Engineer: The target is the RCK C-terminal domain of BT_1229, an uncharacterized transporter from Bacteroides thetaiotaomicron.

Target sequence: KEDIDWNAIDSELISQRIVVTRPELNGKKLGSLRLRNHYGINISRVYRSGVQLLATPELILQLGDRLTVVGEAAAIQNVEKVLGN

Starting minibinder: PPLTKKQIFLIAFKEYARLLREGMKENSDERIQAADLILNGTFAAYGITEDELEQFSKEYAAQ

Predicted structure:
């Protein structure tokens, strides 16, 4: 019996930056978007005005925030539609 | 010979991926944040930039 998570081996994670460009996100708490639950991604770092911020659920997003997003490529593509571009 | 940046990335990012998936299963912000800090600290210590992180992760996934 195999205990190894073969999906983890077959489903590689990538890291990609996404800039917050959708106006409705300005002023929203990061945790309120439930990105982990809805899209299966993690935001590992936020970069704002030359400063790296910790991506806590209480972080208030601003237009122009640069998010370092980790997840499967398809999941990142989906969450990009919600965050920017 | 010493480990290259890319080899250090592979070791650290594979472990990060494991920790992240465990934290997500448990819905544990604390465990995910700890994984983030370990990864970010490792990359800072070895001079792995955001551009390199993005590049290396995509190259690895394409194999």
């Amino acid at each position: 019996k195999e205990d190894i998570d073969w999906n983890a081996i077959d489903s590689e994670l990538i890291s990609q930056r996404i800039v917050v460009t959708r106006p409705e996100l300005n002023g929203k708490k990061l945790g309120s978007l439930r990105l982990r639950n809805h899209y299966g991604i993690n935001i590992s770092r936020v970069y704002r005005s030359g400063v790296q911020l910790l991506a806590t659920p209480e972080l208030i997003l601003q237009l122009g925030d640069r998010l370092t997003v980790v997840g499967e490529a398809a999941a990142i593509q989906n969450v990009e539609k919600v965050l920017g571009n | 010979p010493p480990l290259t940046k890319k080899q250090i990335f592979l070791i650290a990012f594979k472990e990060y991926a494991r920790l992240l998936r465990e934290g997500m299963k448990e819905n544990s912000d604390e465990r995910i944040q700890a994984a983030d800090l370990i990864l970010n600290g490792t990359f800072a210590a070895y001079g792995i930039t955001e551009d390199e992180l993005e590049q290396f992760s995509k190259e690895y996934a394409a194999q």

Analyst: All structures here are computed models, and all effects on binding are predicted from them, not measured.

Engineer: Binder Leu20 rests against target Asn42, while binder Lys58 touches target Ile14 and hydrogen-bonds to Gln16. What does Leu20Tyr/Lys58Asn do?

Analyst: Predicted affinity decreases sharply, and the binder has no reliable placement. Tyrosine may crowd the site, or asparagine may be too short to stand in for lysine.

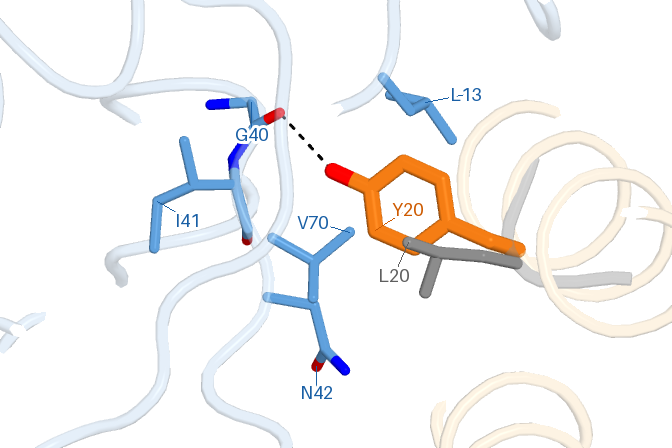
Leu20Tyr near target Ile41, Asn42 and Val70, with the old side chain gray, the new one orange and target residues blue. Here and below, any dashes link polar atoms that lie close in one sampled model; the text follows the consensus of the predictions, so the two can differ.

Engineer: And Arg21Val/Asp36His/Glu50Asp? On the target, the arginine touches Leu13, the aspartate hydrogen-bonds to Asn42, and the glutamate engages Arg17, Arg45 and Thr68.

Analyst: There is a large decrease in predicted affinity. Binder Val21 touches target Trp6, and binder Asp50 keeps the salt bridge to target Arg45 but loses Thr68. Neither His36 nor Tyr16 of the binder hydrogen-bonds to target Asn42 now, so a weakened polar network may be responsible.

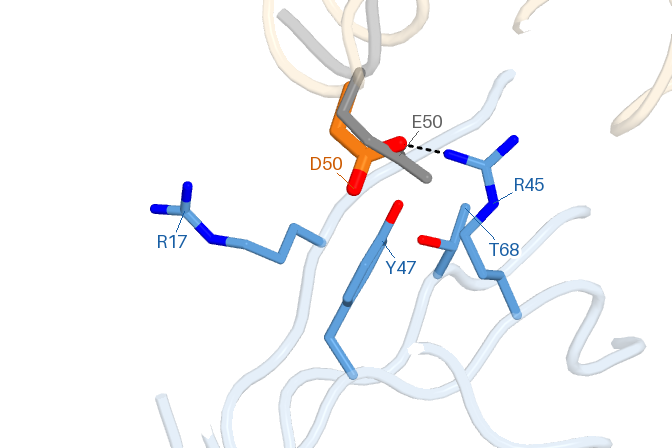
Glu50Asp beside target Arg17, Arg45, Tyr47 and Thr68.

Engineer: What about Asn27Gln/Asp36Ser/Ser57Trp? Binder Asn27 has no stable contact, Asp36 bonds to target Asn42, and binder Ser57 bonds to the backbone of target Ser15.

Analyst: Predicted affinity decreases. The new serine retains the Asn42 bond, but tryptophan only leans on Ser15. The binder shifts, perhaps to accommodate that ring, and its Asp51 loses a salt bridge to target Arg17.

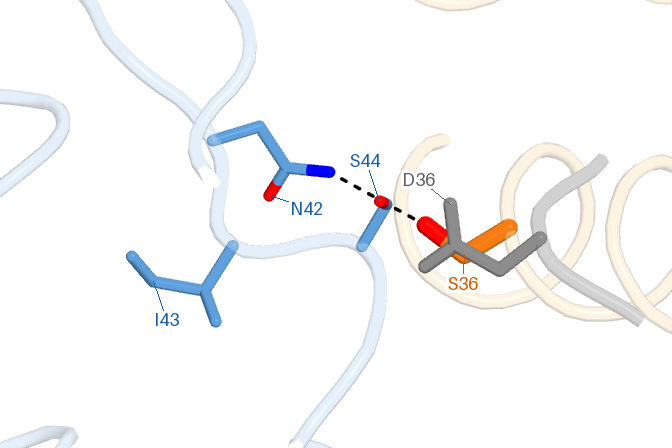
Asp36Ser with target Asn42, Ile43 and Ser44.

Engineer: How does Leu20Met/Arg21Glu/Ala61Leu fare? The leucine meets target Asn42, the arginine meets target Leu13, and the alanine grazes target Glu12 and Ile14.

Analyst: Predicted affinity decreases steeply, with no dependable binding arrangement. The new glutamate might be repelled by nearby target Glu12 and Glu72, though its effect is not isolated.

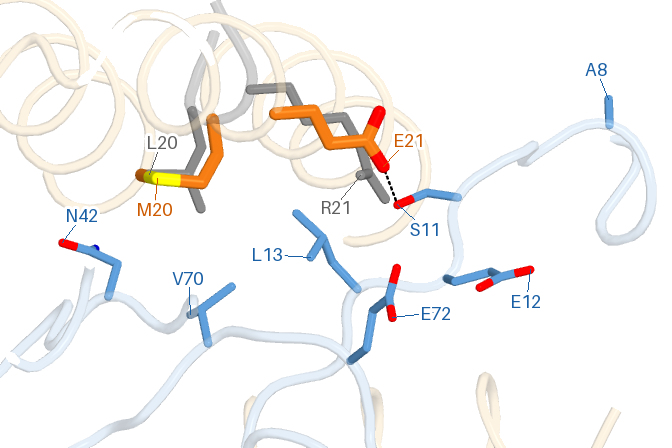
Leu20Met/Arg21Glu near target Glu12, Leu13, Asn42 and Glu72.

Engineer: Take Gln33His/Asp36Leu. The glutamine skims target Thr56, and the aspartate contacts target Asn42 and Ser44.

Analyst: This design shows a large decrease in predicted affinity. Histidine finds no lasting partner, and leucine still touches Ser44 but cannot hydrogen-bond through its side chain. Binder Tyr16 again loses its bond to target Asn42, suggesting that this patch needs a compact polar partner.

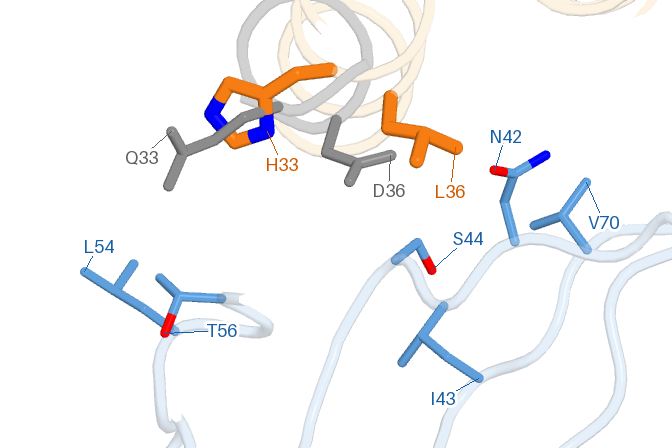
Gln33His/Asp36Leu with target Asn42, Ser44, Leu54 and Thr56.

Engineer: Binder Met24 lies against target Arg36 and Asn42, and binder Asp51 pairs with target Arg17. What follows from Met24Leu/Asp51Pro?

Analyst: A decrease in predicted affinity. Leucine contacts target Trp6 and Arg36, while proline gives up the salt bridge and may also distort the binder's third helix.

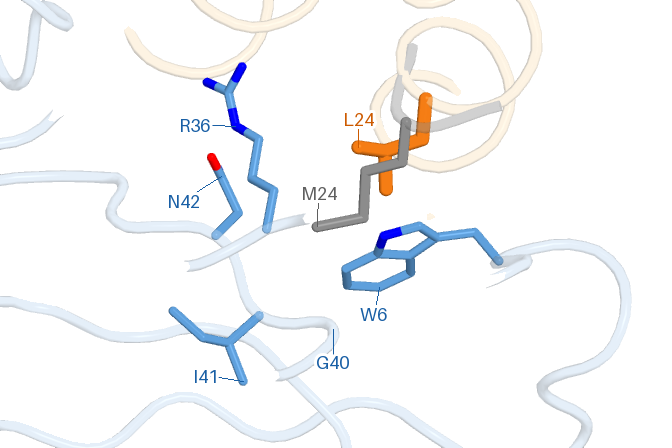
Met24Leu among target Trp6, Arg36 and Asn42.

Engineer: And Leu20Phe/Arg21Glu/Lys25Arg? The leucine and arginine touch target Asn42 and Leu13 respectively, and the lysine has no regular partner.

Analyst: Predicted affinity decreases greatly. Phenylalanine reaches target Ile41 and Asn42, but neither other new residue holds a contact. Ring bulk or the charge reversal could be the cost.

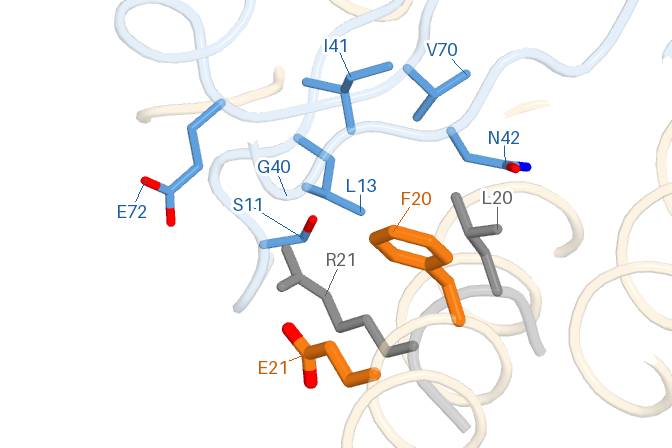
Leu20Phe/Arg21Glu near target Leu13, Ile41, Asn42 and Glu72.

Engineer: Binder Phe13 sits on target Leu13, Ile14 and Val70. What if it changes along with the leucine beside target Asn42, in Phe13Trp/Leu20Ser?

Analyst: The decrease in predicted affinity is large. Tryptophan keeps the same hydrophobic partners, whereas serine loses touch with the target. Lost packing is a plausible cause, although the larger ring may contribute.

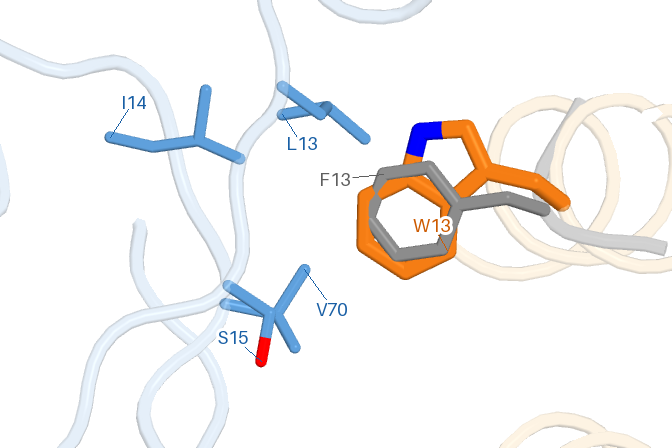
Phe13Trp against target Leu13, Ile14, Ser15 and Val70.

Engineer: Consider Arg21Tyr/Leu53Met, where the old residues touch target Leu13 and Ser15 respectively.

Analyst: Predicted affinity is about unchanged, so the starting sequence remains the working design. Those contacts survive, and tyrosine adds target Ile9. Binder position 21 apparently can do without a positive charge.

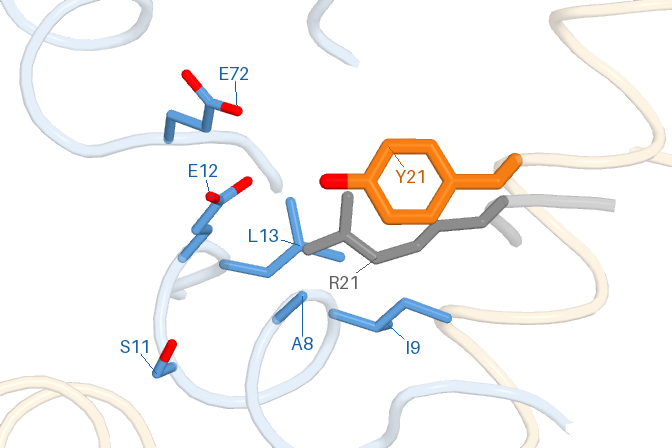
Arg21Tyr with target Ile9, Leu13 and Glu72.

Engineer: Pro2Met/Glu22Lys/Ala35Val changes residues that have no persistent target contact. What happens?

Analyst: Predicted affinity increases, and this becomes the working design. The new residues also stay off the target. Elsewhere, binder Arg21 and Glu54 gain hydrogen bonds to the target backbone at Ile9 and Arg17 respectively, while binder Phe13 loses target Val70. The benefit may be indirect, and no single replacement can be credited.

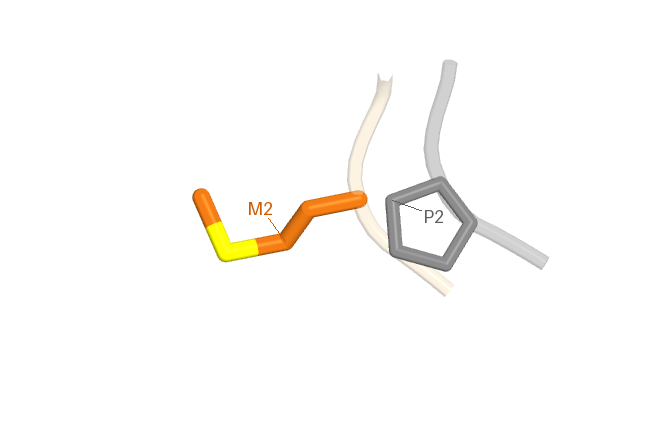
Pro2Met, with no target residue close enough to draw.

Engineer: What about Ala17Gly/Glu50Arg/Glu54Lys? The alanine touches target Asp10 and Leu13, and the glutamates form salt bridges with target Arg45 and Arg17 respectively.

Analyst: Predicted affinity decreases sharply, leaving the binder's placement uncertain. Positive side chains facing arginines probably cause repulsion, and glycine may loosen the first helix.

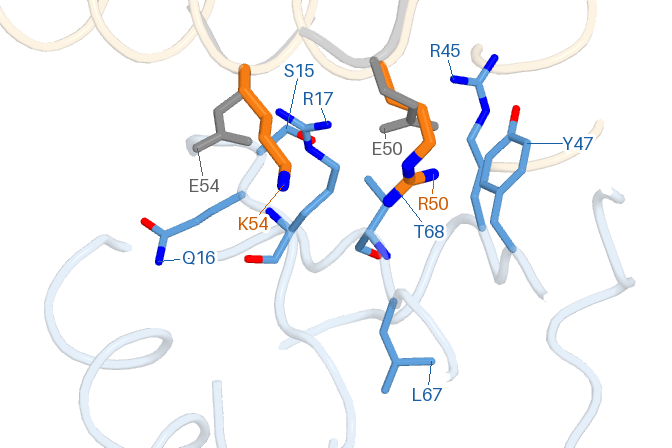
Glu50Arg/Glu54Lys overlaid on the earlier design's pose, near target Arg17, Arg45 and Thr68.

Engineer: Binder Leu37 brushes target Leu54, and binder Ser57 touches target Ile14 and bonds to the Ser15 backbone. How does Leu37Glu/Ser57Ala compare?

Analyst: It increases predicted affinity, and both replacements carry forward. Alanine nestles against target Ser15, and glutamate has no steady partner. Binder Phe13 regains target Val70 and binder Tyr60 hydrogen-bonds to target Glu12, though some other bonds disappear. Alanine may favor the helix, and glutamate may suit an exposed site.

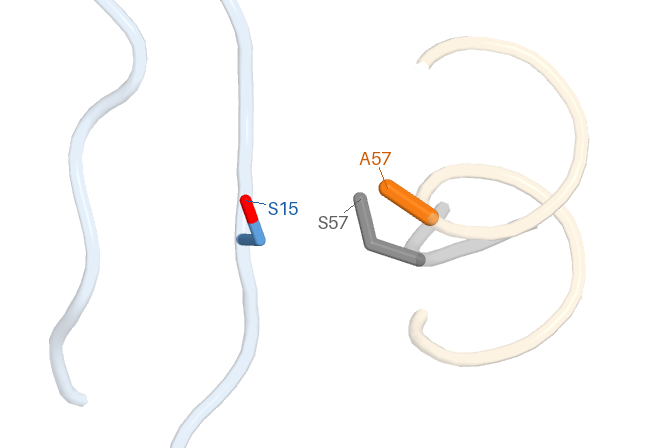
Ser57Ala beside target Ser15, with the old binder overlaid on the new pose.

Engineer: And Phe9Tyr/Leu10Ile, in the first helix? Neither old residue consistently reaches the target.

Analyst: Predicted affinity increases, so both join the working design. Tyrosine only grazes target Ser15 and isoleucine stays clear. The contacts do not explain the gain.

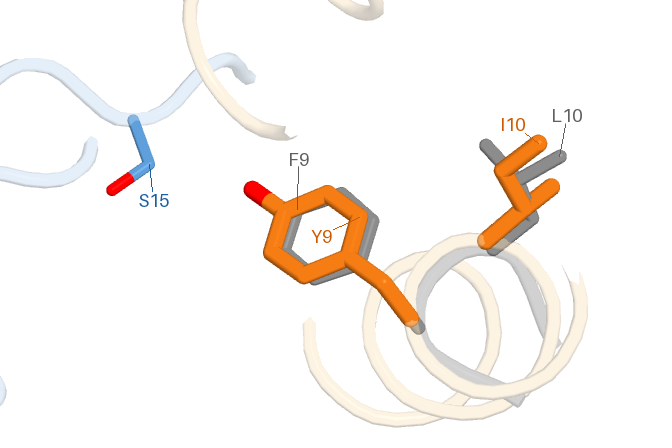
Phe9Tyr/Leu10Ile with target Ser15.

Engineer: Asp36Asn/Phe43Tyr alters the aspartate bonded to target Asn42 and a ring just reaching target Arg45. What is the result?

Analyst: Predicted affinity holds about level, and the working design stays. Asparagine keeps the Asn42 bond and adds one to the backbone of target Ile43, while tyrosine remains peripheral. Hydrogen bonding seems to matter more than charge at binder position 36.

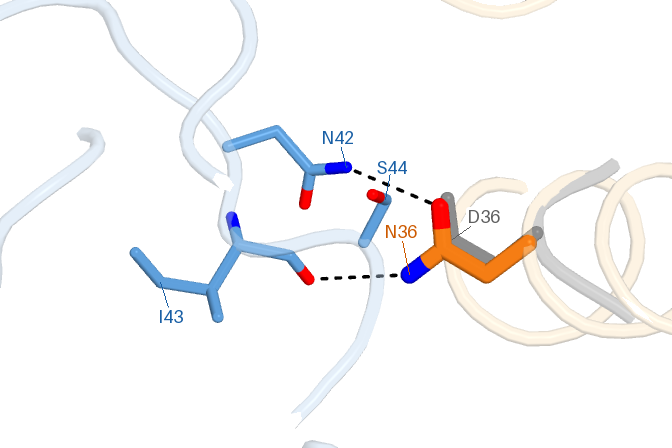
Asp36Asn beside target Asn42, Ile43 and Ser44.

Engineer: Binder Ile10 is off the interface, while Met24 now covers target Arg36, Gly40 and Ile41. What does Ile10Glu/Met24Lys do?

Analyst: It greatly decreases predicted affinity. Neither new residue holds a contact, and binder Leu20 separates from target Asn42 and Val70. Lysine is probably a poor neighbor for target Arg36, though the glutamate may also hurt.

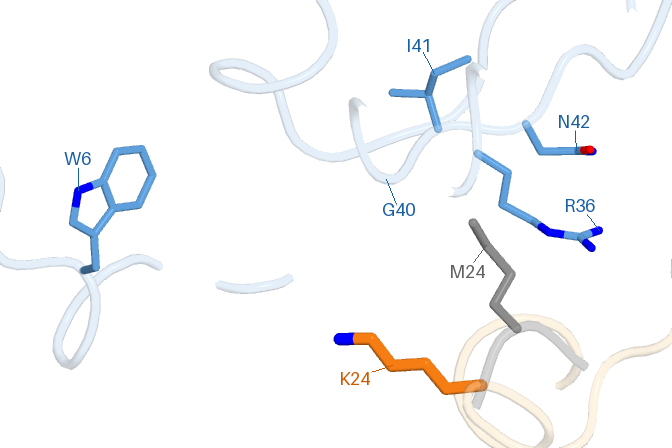
Met24Lys near target Arg36, Gly40 and Ile41.

Engineer: And Ala17Glu/Met24Ser, changing that same methionine and the alanine against target Leu13?

Analyst: Predicted affinity decreases steeply, and no trustworthy arrangement emerges. Glutamate may fit poorly against leucine, and serine likely cannot cover the surface that methionine does.

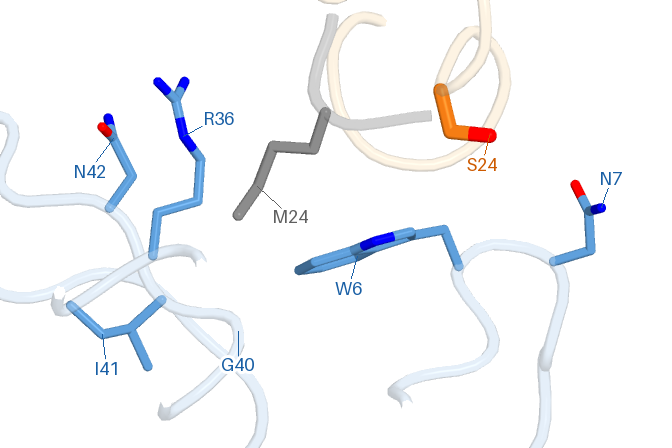
Met24Ser overlaid on the earlier design's pose, near target Arg36, Gly40 and Ile41.

Engineer: Binder Asp29 forms a salt bridge with target Arg36, and binder Asp51 now lacks a stable partner. What about Asp29Glu/Asp51Thr?

Analyst: There is little change in predicted affinity, and neither replacement is kept. Glutamate preserves the bridge and touches target Pro57, while threonine remains unengaged. Either acid appears to serve opposite target Arg36.

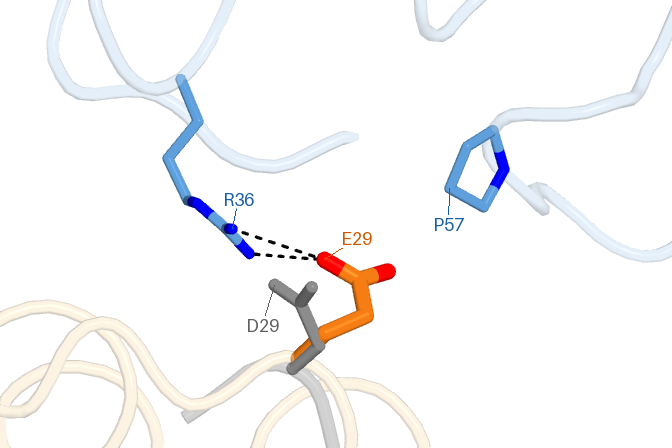
Asp29Glu with target Arg36 and Pro57.

Engineer: How about Arg31Lys/Tyr60Leu? The arginine has no lasting contact, and the tyrosine hydrogen-bonds to target Glu12.

Analyst: Predicted affinity stays much the same, so the working design stands. Neither new residue engages the target, suggesting that the tyrosine's bond is dispensable. Target Arg45 loses a hydrogen bond from binder Asn40 but gains contact with binder Leu53.

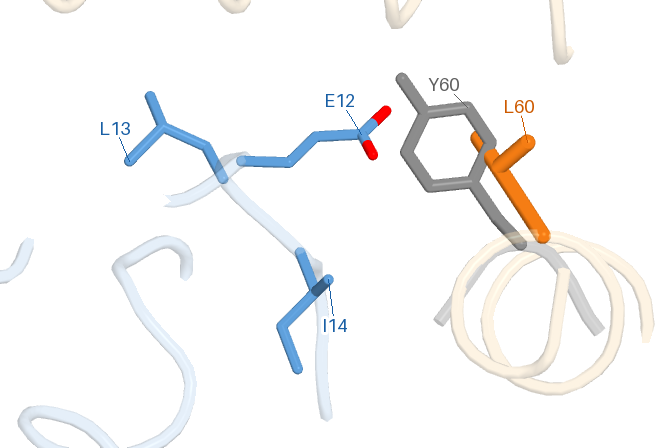
Tyr60Leu near target Glu12, Leu13 and Ile14.

Engineer: Which design is best overall?

Analyst: The one carrying Pro2Met/Phe9Tyr/Leu10Ile/Glu22Lys/Ala35Val/Leu37Glu/Ser57Ala. Its predicted affinity increases greatly over the start, and its interface is modelled with confidence.

Final sequence: PMLTKKQIYIIAFKEYARLLRKGMKENSDERIQAVDEILNGTFAAYGITEDELEQFAKEYAAQ

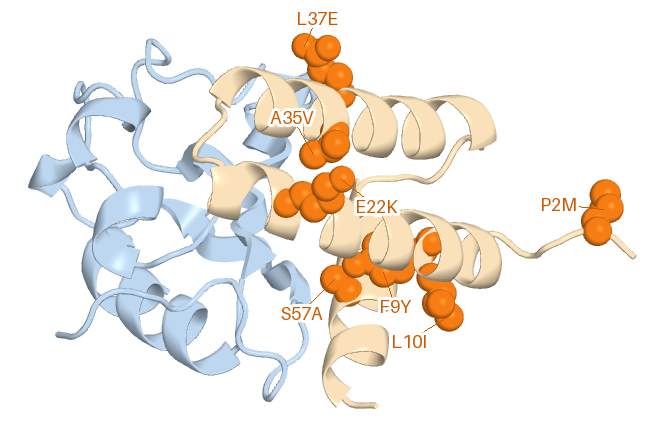
The whole final complex, with the target pale blue, the binder pale orange and side chains that differ from the start as orange spheres.

Engineer: So what does this target want from a binder?

Analyst: The predictions favor a nonpolar face on the first helix. Binder Phe13 and Ala17 cover target Leu13, binder Leu20 meets target Asn42 and Val70, and binder Met24 lies along target Arg36, Gly40 and Ile41. In the third helix, a small alanine at binder position 57 suits target Ser15.

They also favor hydrogen bonds from binder Tyr16 and an aspartate or asparagine at position 36 to target Asn42, with binder Asn40 bonding to target Ser44 and Arg45. Acids complement the target's arginines: binder position 29 faces target Arg36, and binder Glu50 and Glu54 together engage target Arg17, Arg45 and Arg66.

The predicted gains come from leaving that core intact and changing mostly peripheral residues. Because the replacements come in groups, individual blame is uncertain. Still, the predictions argue against replacing binder Leu20 or Met24, putting leucine or histidine at 36, adding acids at 17 or 21, reversing the charges at 50 and 54, or placing proline within the third helix.